Substitutions in a nanobody against a Micromonosporaceae STAS domain-containing protein

Target, a STAS domain-containing protein from Micromonosporaceae (possibly one domain of it): MSAVQVEVTGELDLATAPALLEQVRTTLAGRPDAIVLDLTGVTFCDSSGINALVDAHTLAGAGGTTLRVTNPQRITRRALEITGVLPLLTGA

Starting nanobody, numbered sequentially along the chain: EVQLVESGGGLVQAGGSLRLSCVASGITIDDRLLAWYRQPPGNERDWVATIVRKLTLYADSVKGRFTVSRDNAKNTLYLQMNSLEPEDTATYYCWDANAKIWGQGTLVTVSS

All structures and binding effects were predicted in silico, and none was measured.

The first design carried Leu33→Phe in the binder's CDR1. Predicted affinity annotation: a large decline from the starting design. Leu33 had rested against target Ile50 and Thr83, whereas the phenylalanine variant could not be placed reliably on the target. The ring kept the hydrophobic character but may have been too bulky or rigid for the space. The starting design remained the incumbent.

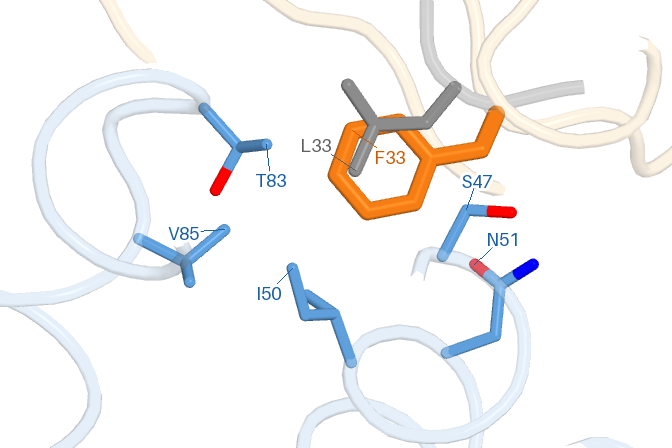
Leu33→Phe near target Ile50 and Thr83, with the old side chain in gray, the new one in orange and target residues in blue. Throughout, dashed lines are the polar contacts of just the one model drawn; a bond that most other predictions lack is treated as absent in the text.

Per the model, binding after Ala97→Gly in CDR3 moved neither up nor down appreciably. Binder Ala97 had only grazed target Ser47. Glycine made a backbone hydrogen bond to that serine, and binder Val52 picked up contact with target Asn51, but these additions brought no net benefit. The substitution was not kept.

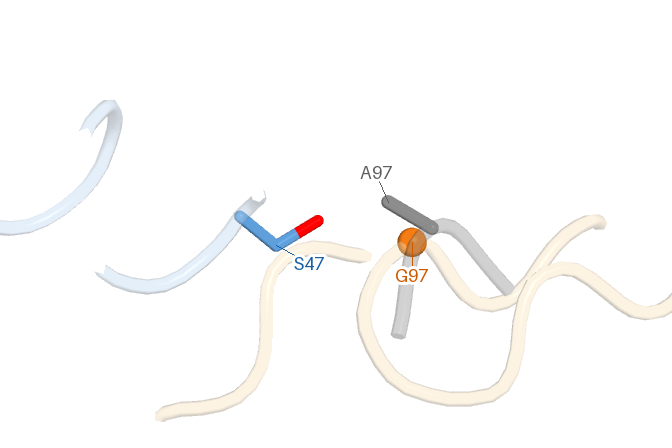
Ala97→Gly beside target Ser47.

Computed for Arg53→His in CDR2: much weaker binding to the target. Binder Arg53 had lain against target Asn51 and formed a salt bridge with target Asp55. With histidine, no dependable complex emerged. Being shorter and mostly uncharged at neutral pH, it probably could not replace the arginine's interaction with the aspartate.

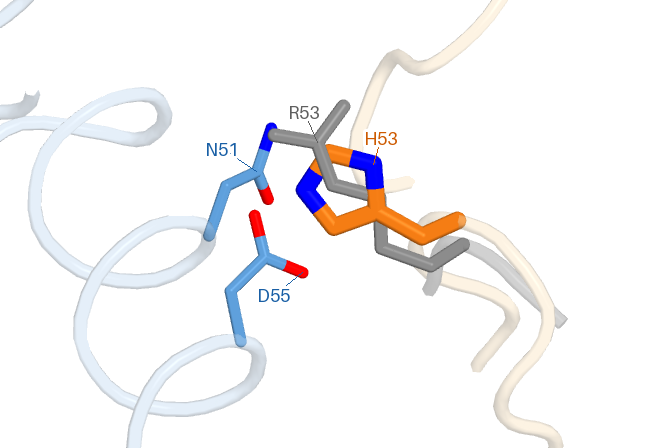
Arg53→His with target Asn51 and Asp55.

Predicted affinity for the Leu33→Asp variant went down sharply. The binder's CDR1 leucine had covered target Ile50 and Thr83, and with aspartate the binding mode became uncertain. Burying a carboxylate beside an isoleucine would cost hydration with little in return. Together with the phenylalanine result, this suggested that both shape and hydrophobicity mattered here.

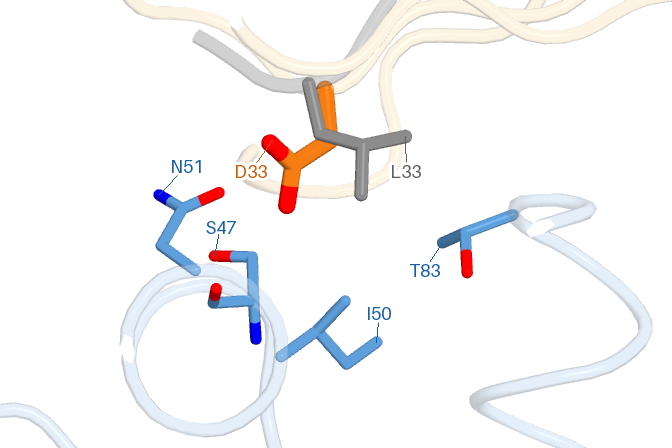
Leu33→Asp with target Ile50 and Thr83.

The next design combined Val52→Ala/Asn98→Tyr, in CDR2 and CDR3. Predicted affinity annotation: a steep decline from the incumbent. Binder Val52 had contacted target Val54, and binder Asn98 had hydrogen-bonded to target Ser47; the variant had no trustworthy placement. Alanine may have left a gap, or tyrosine may have been too large beside the serine, but the two effects could not be separated.

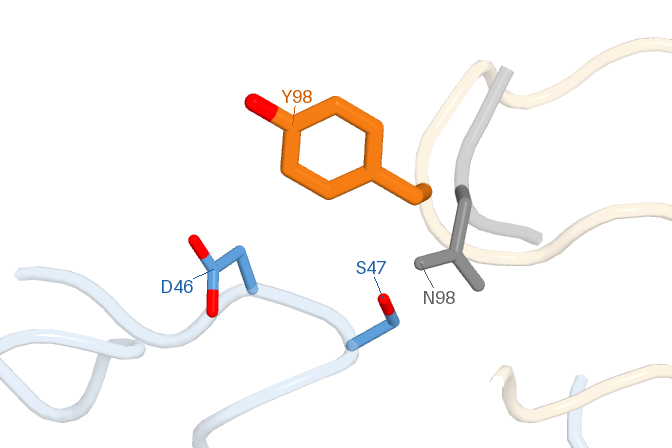
Asn98→Tyr near target Asp46 and Ser47.

Per the model, binding after Leu57→Glu/Asn98→Arg, again in CDR2 and CDR3, moved far downward. In the incumbent, binder Leu57 sat against target Val85 and binder Asn98 bonded to target Ser47. The variant did not settle into a credible complex. Glutamate put a charge at a nonpolar contact, and arginine replaced a compact hydrogen-bonding group with a long cation, so either could have been responsible.

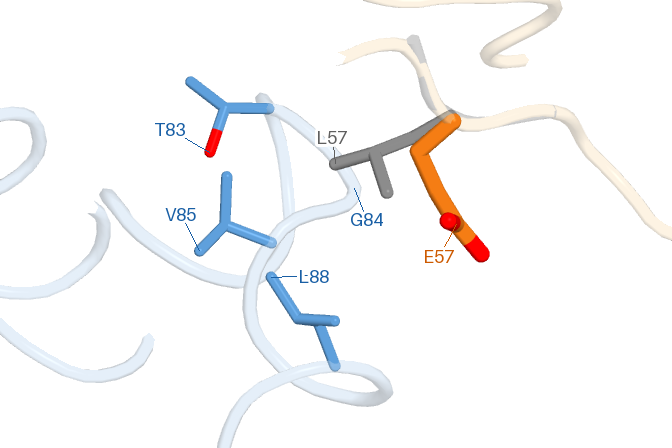
Leu57→Glu near target Val85 and Leu88, with the variant laid onto the earlier design's pose.

Computed for Leu33→Val/Arg53→Met, in CDR1 and CDR2: far weaker binding, with no reliable orientation on the target. Valine was still hydrophobic but had less reach toward target Ile50 and Thr83. Methionine retained some of the arginine's length for lying along target Asn51, yet could not form a salt bridge with target Asp55. The loss could not be assigned to either alone.

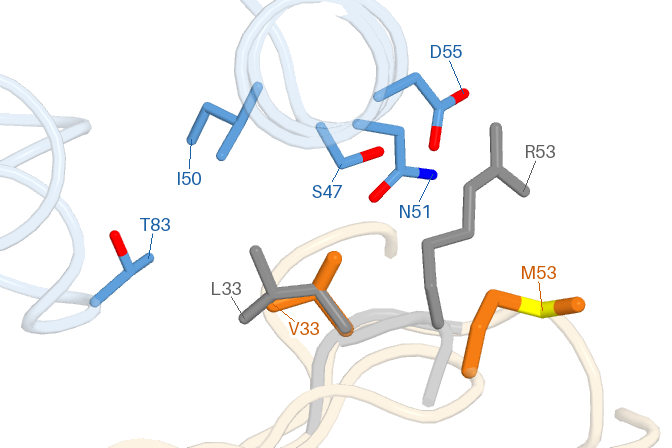
Leu33→Val/Arg53→Met near target Ile50, Thr83, Asn51 and Asp55, with the variant laid onto the earlier design's pose.

Predicted affinity for the Leu55→Asp variant, in the binder's CDR2, fell a long way. The leucine had made only glancing contact with target Val54 and Leu88, yet its replacement left the complex poorly defined. Such light contact hardly explained the size of the drop. A charge facing two aliphatic side chains may have been costly, or the loop's shape may have changed.

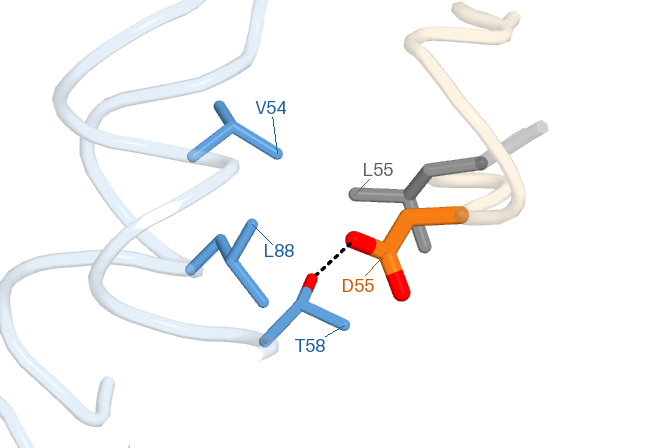
Leu55→Asp with target Val54, Thr58 and Leu88.

Leu57→Gln followed, also in CDR2. Predicted affinity annotation: a large decline from the incumbent. The binder leucine had pressed against target Val85, and the glutamine variant gave no convincing complex. Since even a neutral polar side chain was poorly tolerated, this position appeared to need a hydrophobic one. That also fitted the earlier glutamate-containing design.

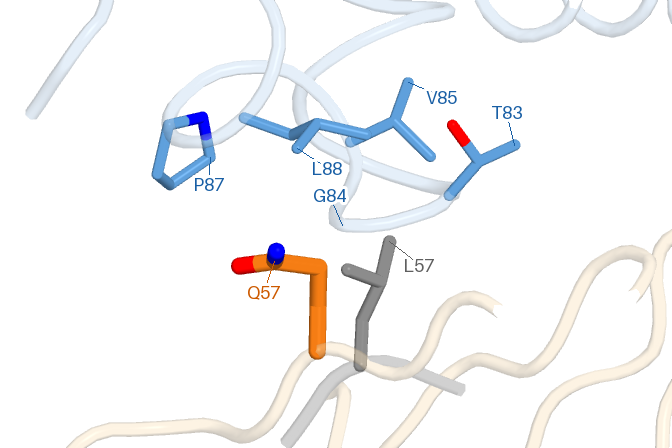
Leu57→Gln near target Gly84, Val85 and Leu88.

Per the model, binding after Leu33→Val/Arg53→Asn moved steeply downward. The arrangement in which binder Leu33 met target Ile50 and Thr83, and binder Arg53 met target Asn51 and Asp55, was no longer predicted with confidence. Asparagine could donate hydrogen bonds but lacked the arginine's length and charge. Valine was again paired with a change at position 53, so its own cost stayed unknown.

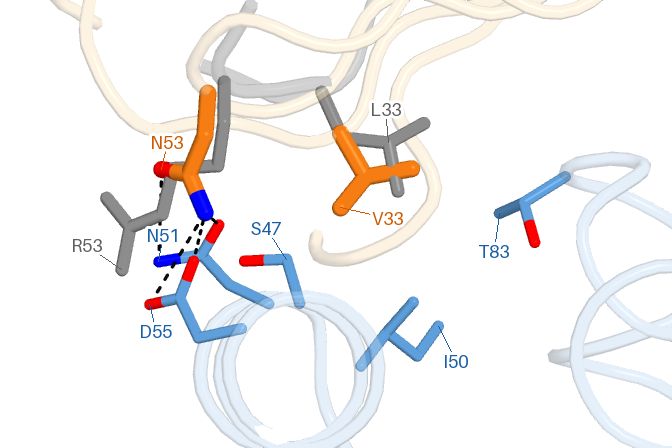
Leu33→Val/Arg53→Asn with target Ile50, Thr83, Asn51 and Asp55.

Computed for Arg53→Gln: weaker binding, though the drop was smaller than with histidine. The complex held, and the binder glutamine hydrogen-bonded to target Asp55 and to the backbone of target Asn51. These bonds replaced the arginine's salt bridge and packing. A long, flexible hydrogen-bond donor thus seemed able to do part of the job, with the positive charge probably supplying much of the rest.

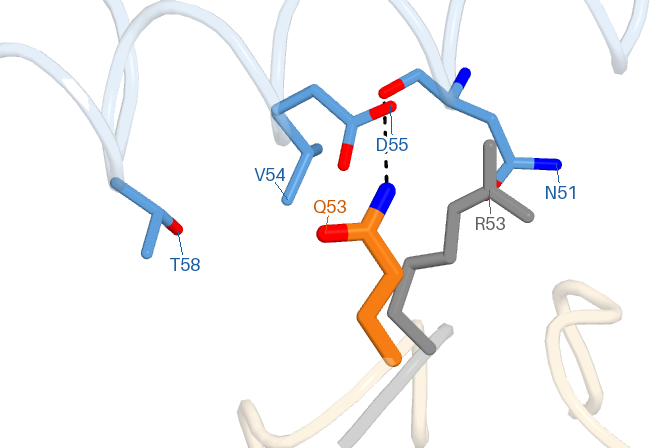
Arg53→Gln with target Asn51 and Asp55.

Predicted affinity for the Thr50→Asn/Arg53→Lys variant, with both substitutions in CDR2, went down heavily. Binder Thr50 had hydrogen-bonded to the backbone of target Thr83, and binder Arg53 had paired with target Asp55; the variant's position on the target was unresolved. Lysine kept the charge without the broad guanidinium group, while asparagine kept polarity with a different geometry. Either mismatch might have sufficed, and the starting design was still the incumbent.

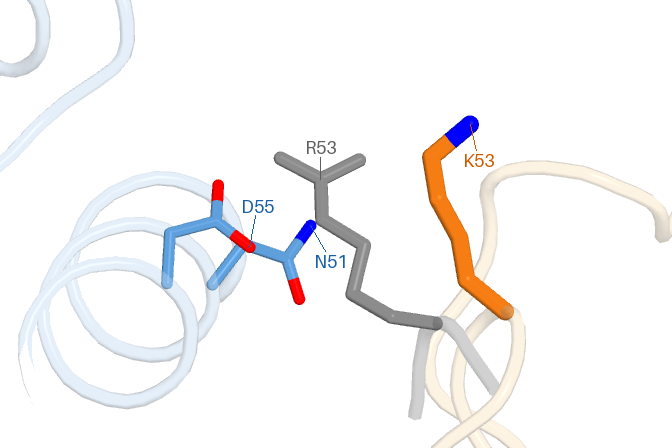
Arg53→Lys near target Asn51 and Asp55, with the variant laid onto the earlier design's pose.

The next substitution was Val52→Thr in CDR2. Predicted affinity annotation: an improvement over the incumbent. Threonine, similar in size and branching to valine, preserved the contact with target Val54. The gains lay nearby: the backbones of binder Asp31 and Arg53 hydrogen-bonded to target Asn51, and binder Lys54 came to rest against target Asp55. The hydroxyl itself showed no bond to the target, so it may have helped by settling the surrounding loops. This design became the incumbent.

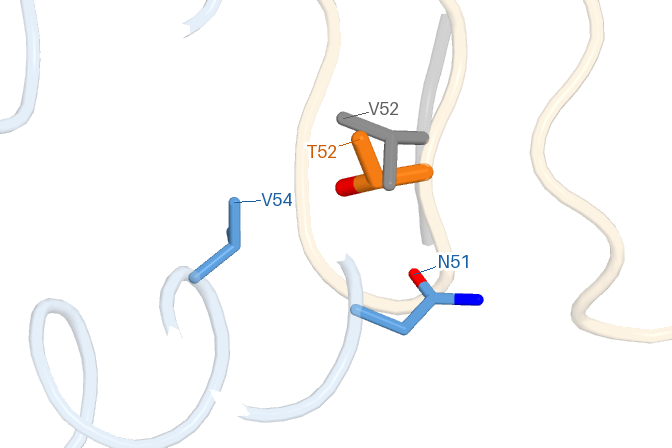
Val52→Thr with target Asn51 and Val54.

Per the model, binding after Thr52→Asn moved far downward from the new incumbent. Binder Thr52 had fitted against target Val54, whereas asparagine yielded no well-defined complex. Polarity alone was evidently insufficient. Asparagine lacks the methyl group and beta branching that probably let threonine pack there, and threonine was retained.

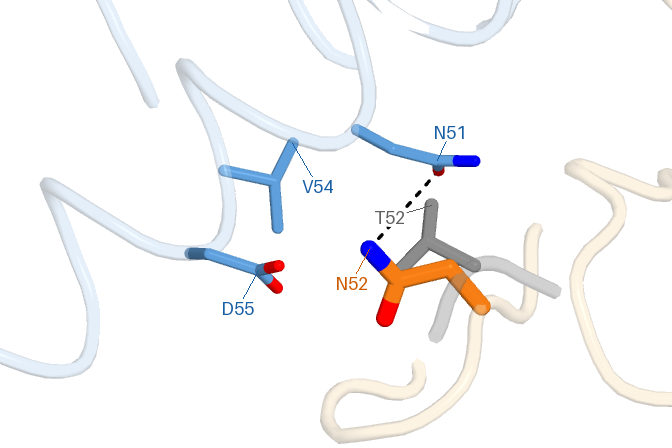
Thr52→Asn with target Asn51, Val54 and Asp55.

Computed for Ala99→Ser in CDR3: tighter binding to the target. Neither alanine nor serine made a persistent target contact at this binder position, so the contacts did not explain the gain. An indirect effect on the loop's conformation was possible. Ser99 joined Thr52 in the incumbent.

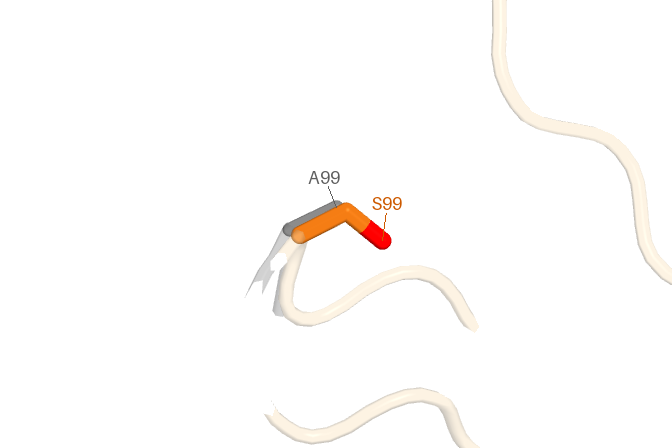
Ala99→Ser, with no target residue close enough to be drawn.

Predicted affinity for the Thr52→Val variant, which restored the original CDR2 residue while keeping Ser99, went down sharply. Valine still touched target Val54. However, the backbone hydrogen bonds from binder Asp31 and Arg53 to target Asn51 disappeared, as did the contact between binder Lys54 and target Asp55. These were exactly the interactions that had arrived with threonine, supporting the inference that it organized its neighbors. Thr52 stayed.

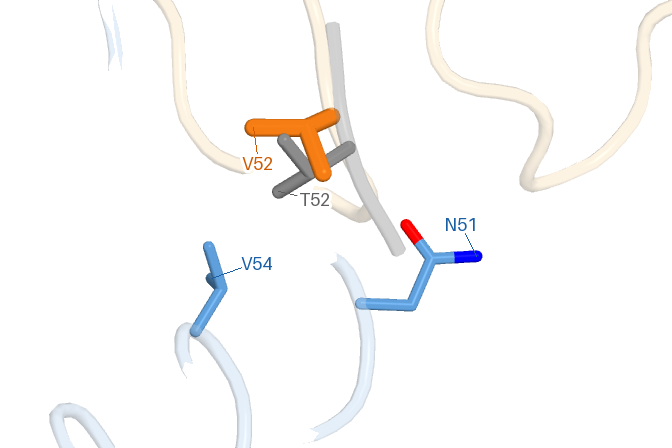
Thr52→Val with target Asn51 and Val54.

Another design combined Asp30→Ser/Ala97→Gly, in CDR1 and CDR3. Predicted affinity annotation: an improvement over the incumbent. Binder position 30 had no lasting target contact before or after, and Gly97, like the alanine, only brushed target Ser47. Binder Trp47 gained a hydrogen bond to the backbone of target Thr83, binder Asn98 switched to bonding target Ser47 through its own backbone, and binder Trp95 lost contact with target Ile82. This suggested a small reseating of the binder. Ala97→Gly alone had been neutral, but in a different background, so neither substitution could be credited individually. Both were kept.

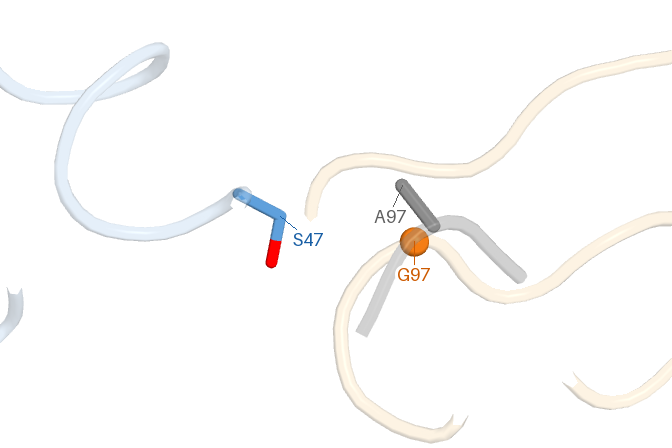
Ala97→Gly next to target Ser47.

That design was the best overall, carrying Asp30→Ser/Val52→Thr/Ala97→Gly/Ala99→Ser. It was predicted to bind far better than the starting nanobody, through a confidently modelled interface.

Final sequence: EVQLVESGGGLVQAGGSLRLSCVASGITISDRLLAWYRQPPGNERDWVATITRKLTLYADSVKGRFTVSRDNAKNTLYLQMNSLEPEDTATYYCWDGNSKIWGQGTLVTVSS

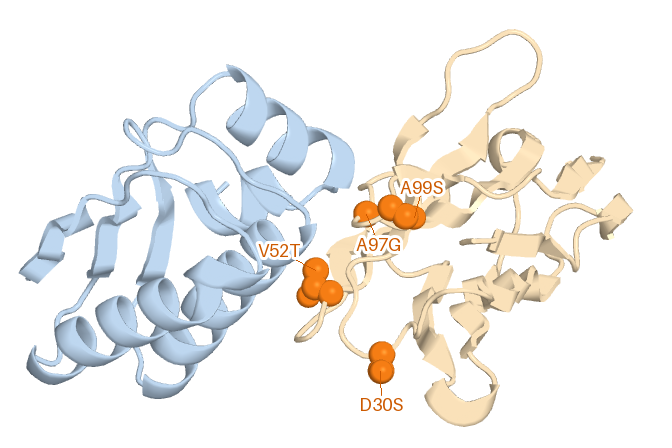
The whole final complex, with the target in pale blue, the binder in pale orange and side chains that differ from the start as orange spheres.

On this largely helical site, the predictions favored aliphatic side chains against the target's nonpolar surface: binder Leu33 on target Ile50 and Thr83, binder Leu55 on target Val54 and Leu88, and binder Leu57 on target Val85. At target Asp55 they favored the long, positively charged binder Arg53, with binder Lys54 lying against target Asp55 and Thr58. Binder position 52 did best with threonine, small and branched yet polar, which met target Val54 and was accompanied by backbone hydrogen bonds from binder Asp31 and Arg53 to target Asn51.

The modelled interface also drew on exposed target backbone. Binder Tyr37 hydrogen-bonded to that of target Ile82, and binder Trp47 and Thr50 to that of target Thr83. Binder Trp47 also covered target Thr83 and the loop residue Gly84, binder Trp95 rested on target Thr83, and binder Asn98 reached target Ser47 through its backbone. None of these binder residues was substituted alone, so their individual importance remained untested. Away from the main contacts, the predictions favored binder Ser99 and the Ser30/Gly97 pair. They disfavored a charged or aromatic residue at binder position 33, a charge at 55, a polar side chain at 57, asparagine or a return to valine at 52, and giving up the arginine at 53.